Client: What is the target, and where does the antibody sit?

Consultant: It is a YbaB/EbfC DNA-binding family protein from Microbacterium. The site spans several strands, their adjoining loops and a stretch near the C-terminus. Every structure and outcome here is computed from a model of the interface, not measured.

Client: The target sequence is: MMGEQATLLERMQLLQEQGVALQEQLRASRREVEREISAYVGTEAVQVTVSLTETGFPAELEIHGPAKDRSAAEYTAAVNTAFLVTQATGAALPIEASRAIIAAVTSGEEPPSLTISDDFGQLAVTASFGSVRSVHLEDQWVRSCSDRVLAEEILRVAQQAAKASDTFHRFE

The starting antibody Fv is: VH: QVQLQESGPGLVKPSETLSLTCTVSGYLKLPFPEDNWIRQPFGKGLEWMGYISYSGSTNFNPSLKNRVTISRDTSKNQFSLKLSSVTAADTAVYYCARSKNTLTMDYWGQGTTVTVSS VL: DIQMTQSPSSLSASVGDRVTITCRASQDINILINWYQQKPGKAPKLLIYYNDNLASGVPSRFSGSGSGTDYTFTISSLQPEDIATYFCQQIYRYPATFGGGTKLEIK

How do we name residues?

Consultant: HC and LC mark the antibody's heavy and light chains, and unprefixed residues are the target's. Numbering is sequential along each chain.

Client: Suppose HC T102L is introduced. What happens to binding?

Consultant: HC Thr102 lies against Leu114 and hydrogen-bonds to the Thr115 backbone. Predicted binding weakens greatly, so the starting sequence remains the working design. The mutant cannot be placed reliably; leucine is bulkier and lacks a hydroxyl, which probably suits this close approach to a strand poorly.

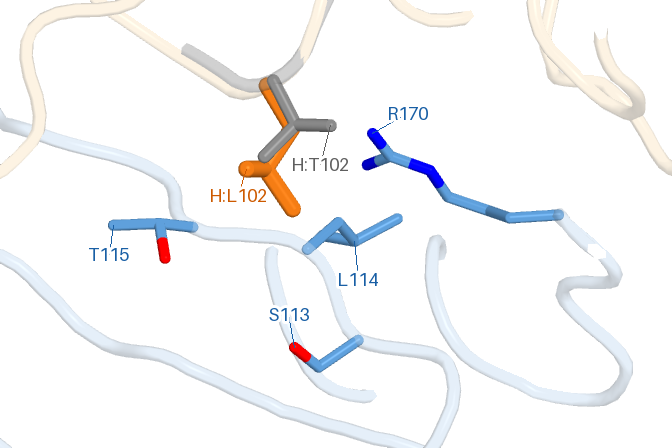
HC T102L overlaid on the earlier pose near Leu114 and Thr115, with the old side chain gray, the new orange and target residues blue. These views use one predicted model apiece and draw its polar contacts as dashes; the text goes by what most predictions agree on, which may be fewer bonds.

Client: Is LC Y94N a tighter or looser binder than the working design?

Consultant: LC Tyr94 has no stable contact. The mutant is predicted to be tighter and becomes the working design. LC Asn94 meets Phe171, as do HC Trp48, HC Leu103 and LC Ala96. Removing the bulky ring may make room for that approach.

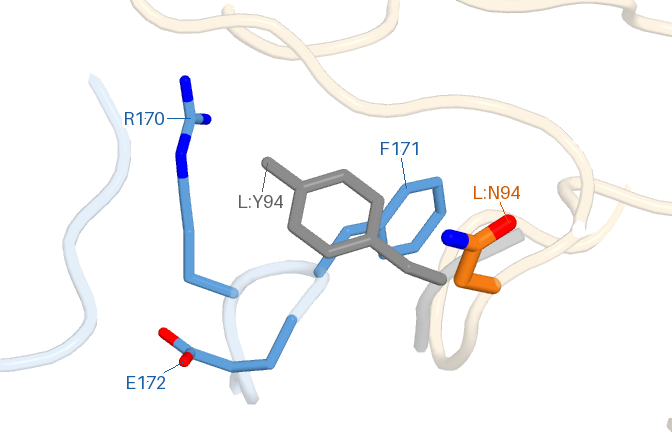
LC Y94N beside Arg170, Phe171 and Glu172.

Client: With HC Y107V and LC Y50L, is binding tightened or loosened?

Consultant: HC Tyr107 grazes Asp119, while LC Tyr50 covers Leu114, Ile116 and Ala164. Binding is greatly loosened in the model, so neither change stays. HC Val107 has no stable contact, and LC Leu50 keeps Ile116 and Ala164 but loses Leu114. Leucine may cover this hydrophobic patch less well than a ring, though either change could be responsible.

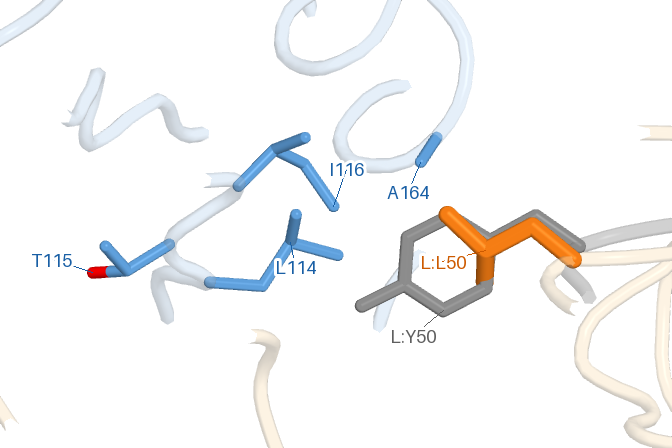
LC Y50L beside Leu114, Ile116 and Ala164.

Client: Is the mutant with HC F32W, HC S53D, LC N30S and LC I31V an improvement?

Consultant: HC Phe32 touches Thr115, Ala124 and His136, and HC Ser53 has no steady partner. LC Asn30 meets Thr167, and LC Ile31 meets Lys163. Yes, it is a predicted improvement, and all four carry forward.

HC Trp32 spreads across Gln122 to Ala124 and His136 to Glu138, while HC Tyr54 gains contact with Thr115 and a hydrogen bond to Thr126. LC Ser30 keeps Thr167, HC Asp53 and LC Val31 have no steady partners, and LC Asp52 loses its salt bridge to Lys163. The broader tryptophan ring plausibly helps, but its contribution is not isolated.

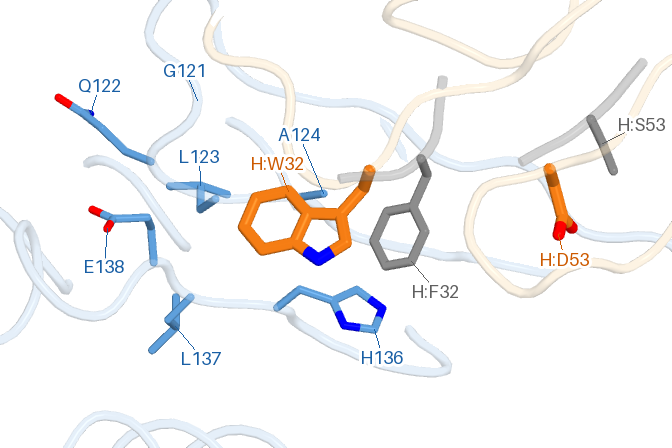
HC F32W and HC S53D, with Gln122, Leu123, Ala124, His136 and Glu138.

Client: How would you classify HC Y54L with LC L32I, LC Y50R and LC N94K?

Consultant: HC Tyr54 rests on Thr115 and His136, hydrogen-bonding to Thr126 and His136. LC Leu32 touches Thr167 and Phe168, LC Tyr50 touches Ile116 and Ala164, and LC Asn94 touches Phe171 and Glu172. The set is predicted to be strongly affinity-reducing and is dropped.

The antibody shifts, HC Leu54 disengages, and LC Ile32 and LC Arg50 only brush the target, although LC Lys94 hydrogen-bonds to the Ser113 backbone. Losing both tyrosine rings is a possible cause.

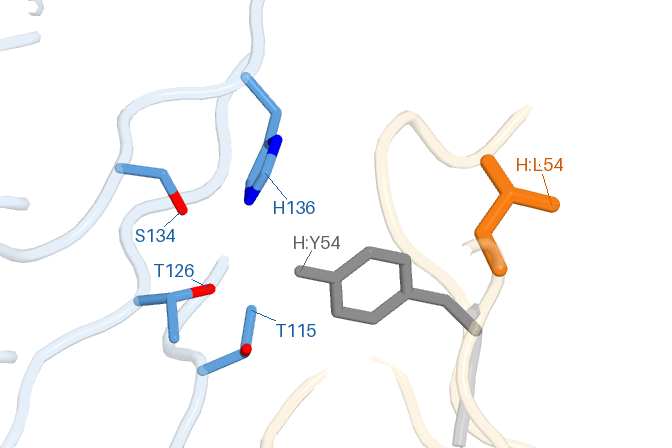
HC Y54L beside Thr115, Thr126 and His136.

Client: Does binding get worse or better with HC Y54F and LC L32I?

Consultant: HC Tyr54 again starts on Thr115, Thr126 and His136, and LC Leu32 on Thr167 and Phe168. Most likely neither, by the prediction, so the working design stands. Both replacements preserve their packing, but HC Phe54 lacks the hydrogen bonds. That suggests the ring matters more than its hydroxyl.

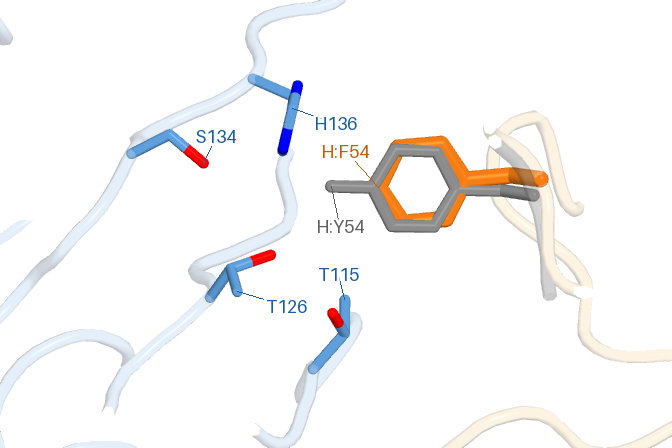
HC Y54F beside Thr115, Thr126 and His136.

Client: Suppose HC Y54P, HC T102S, LC S30N and LC N94K go in together. What happens?

Consultant: HC Tyr54 has those same partners, and HC Thr102 touches Leu114, Phe168 and the Thr115 backbone. LC Ser30 meets Thr167, and LC Asn94 meets Phe171 and Glu172. Binding is expected to weaken sharply, so none is kept.

In a shifted pose, HC Pro54 and LC Lys94 lose contact, and LC Asn30 only skims the surface. HC Ser102 keeps Leu114 and its hydrogen bonds but loses Phe168. Lost packing may explain the result, with no single change clearly to blame.

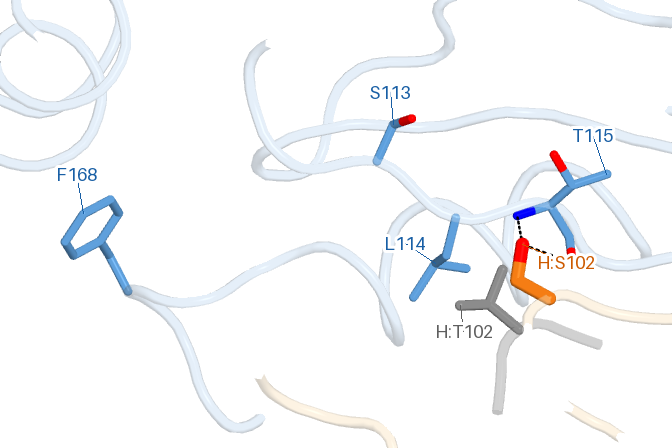
HC T102S beside Leu114, Thr115 and Phe168.

Client: Is HC L103W with LC I91E tighter or looser?

Consultant: HC Leu103 sits against Phe168 and Phe171, which LC Ile91 lightly touches. The pair is computed to be much looser and is discarded. No dependable pose emerges. Tryptophan may crowd these rings, and glutamate would put a charge in nonpolar surroundings.

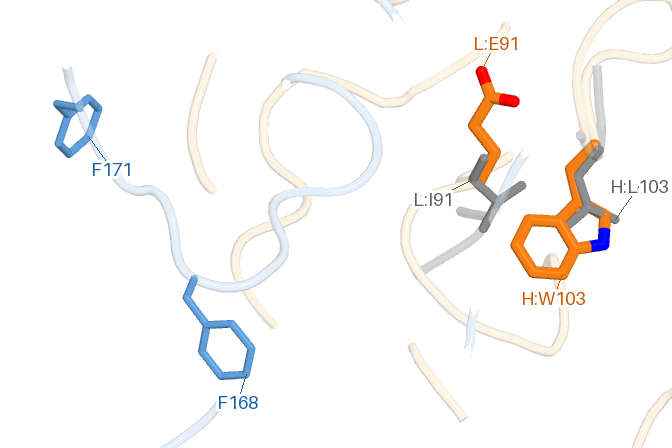
HC L103W and LC I91E with Phe168 and Phe171.

Client: With HC Y54S alone, is binding tightened or loosened?

Consultant: HC Tyr54 engages Thr115, Thr126 and His136. Loosened, by the look of the model, so tyrosine stays. HC Ser54 makes no lasting contact, and HC Trp32 cedes Gln122 and Leu123 to HC Leu30. Serine seems too short to substitute for the ring, despite its hydroxyl.

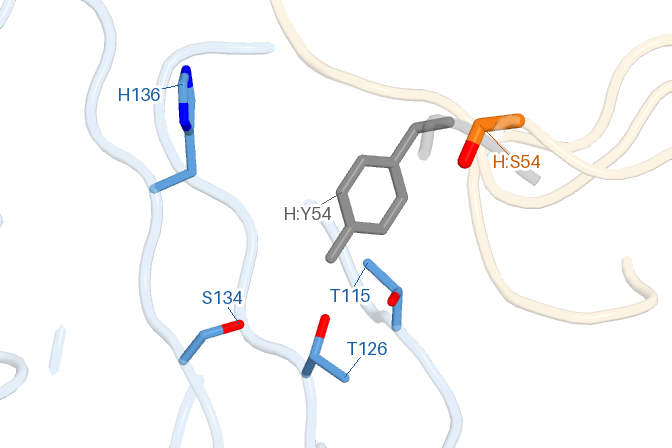
HC Y54S beside Thr115, Thr126 and His136.

Client: Is LC Y49R with LC Y92D an improvement?

Consultant: LC Tyr49, in the framework, grazes Gln160. LC Tyr92 lies against Thr167 and Arg170, hydrogen-bonding to the latter. No, it is a large predicted step backward, and both tyrosines remain. The mutant's placement is uncertain, so contacts cannot explain it, though swapping rings for charges may sacrifice packing.

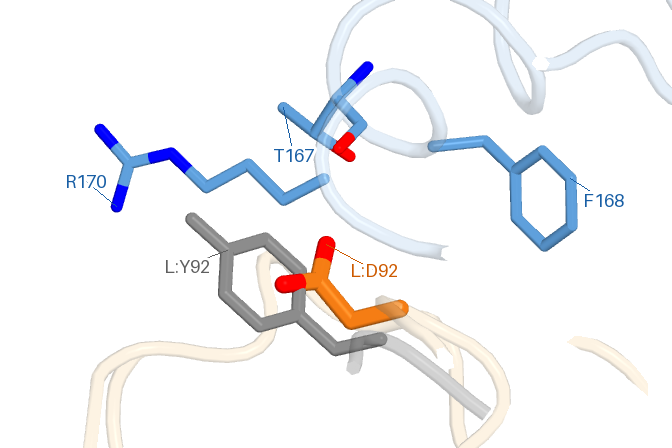
LC Y92D overlaid on the earlier pose near Thr167, Phe168 and Arg170.

Client: How would you classify HC L103N with LC Y50V?

Consultant: HC Leu103 contacts Phe168 and Phe171, and LC Tyr50 contacts Ile116 and Ala164. The pair is modelled as strongly affinity-reducing and is left behind. There is no trustworthy pose. Both changes remove nonpolar surface facing hydrophobic residues, which may be the cost.

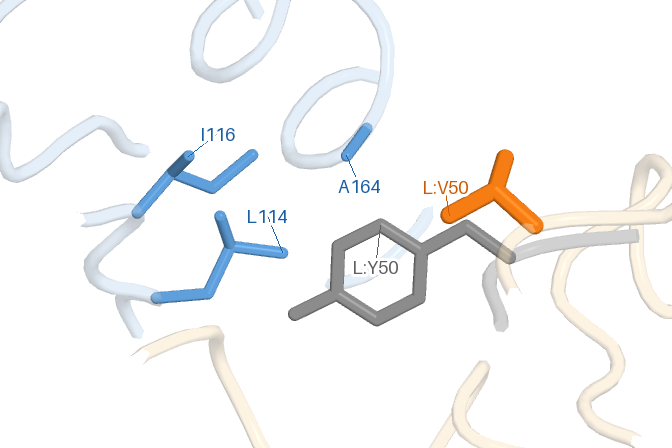
LC Y50V overlaid on the earlier pose near Leu114, Ile116 and Ala164.

Client: Does binding get worse or better with HC S99A and LC N94M?

Consultant: HC Ser99 has no stable contact, while LC Asn94 touches Phe171 and Glu172. Better, the prediction says, and both join the working design.

Neither new residue steadily touches the target, but the pose moves. HC Lys100 gains a hydrogen bond to the Ser117 backbone, LC Tyr92 reaches Pro111 and LC Arg93 reaches Glu109, while contacts with Phe168 fall away. The benefit appears indirect and cannot be assigned to either change.

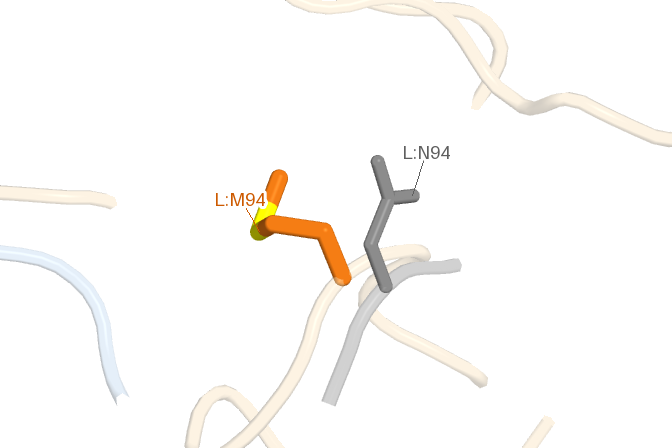
LC N94M, with the old binder overlaid on the new pose and no target residue near enough to draw.

Client: Suppose LC Y50A is introduced. What happens?

Consultant: LC Tyr50 still covers Ile116 and Ala164. Predicted binding weakens severely, and the change is rejected. No reliable pose results; a methyl group probably cannot fill the ring's space.

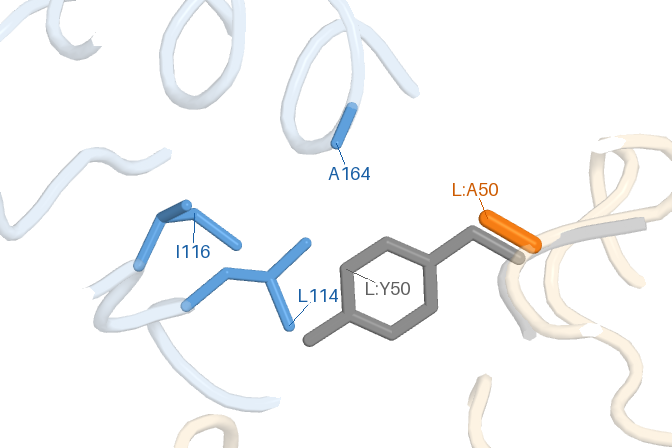
LC Y50A overlaid on the earlier pose near Leu114, Ile116 and Ala164.

Client: Is LC Y50S tighter or looser?

Consultant: It replaces the same ring over Ile116 and Ala164. Much looser, as modelled, so tyrosine stays. LC Ser50 loses contact, and the antibody shifts, giving up the recent gains at Ser117, Pro111 and Glu109. The ring may help hold the whole orientation.

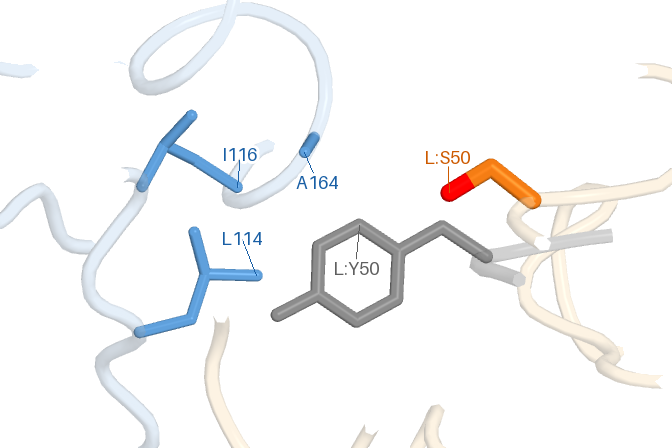
LC Y50S beside Leu114, Ile116 and Ala164.

Client: Which design is best overall?

Consultant: The one carrying HC F32W, HC S53D, HC S99A, LC N30S, LC I31V and LC Y94M. It is predicted to bind far better than the start, with a confidently modelled interface. Its sequence is: VH: QVQLQESGPGLVKPSETLSLTCTVSGYLKLPWPEDNWIRQPFGKGLEWMGYIDYSGSTNFNPSLKNRVTISRDTSKNQFSLKLSSVTAADTAVYYCARAKNTLTMDYWGQGTTVTVSS VL: DIQMTQSPSSLSASVGDRVTITCRASQDISVLINWYQQKPGKAPKLLIYYNDNLASGVPSRFSGSGSGTDYTFTISSLQPEDIATYFCQQIYRMPATFGGGTKLEIK

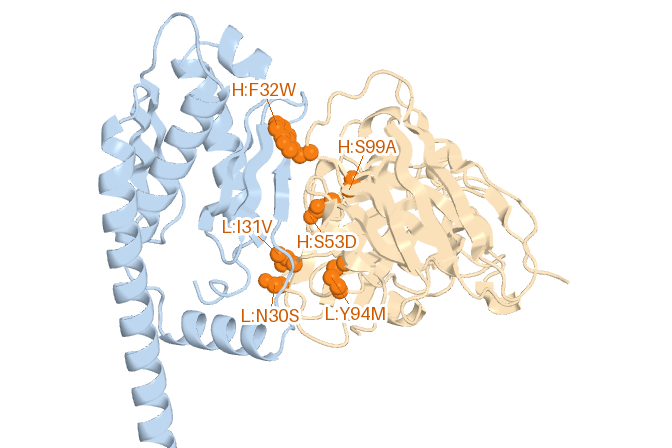
The final complex, with the target pale blue, the binder pale orange and side chains differing from the start as orange spheres.

Client: So what does this target want from a binder?

Consultant: The predictions favor HC Lys100, HC Asn101 and a compact HC Thr102 hydrogen-bonding along the strand from Leu114 to Ser117. Around them they favor aromatics: LC Tyr50 over Ile116 and Ala164, tyrosine or phenylalanine at HC 54 against Thr115 and His136, and probably HC Trp32 and LC Tyr92. Positive side chains complement the acidic loops, pairing HC Lys29 with Glu138, HC Lys100 with Asp119 and LC Arg93 with Glu109, though no mutant tests those bridges.

They disfavor small residues at LC 50 or HC 54, leucine at HC 102 and tyrosine at LC 94. Less certainly, since the changes come in pairs, they also disfavor tryptophan or asparagine at HC 103 and acidic residues at LC 91 or LC 92.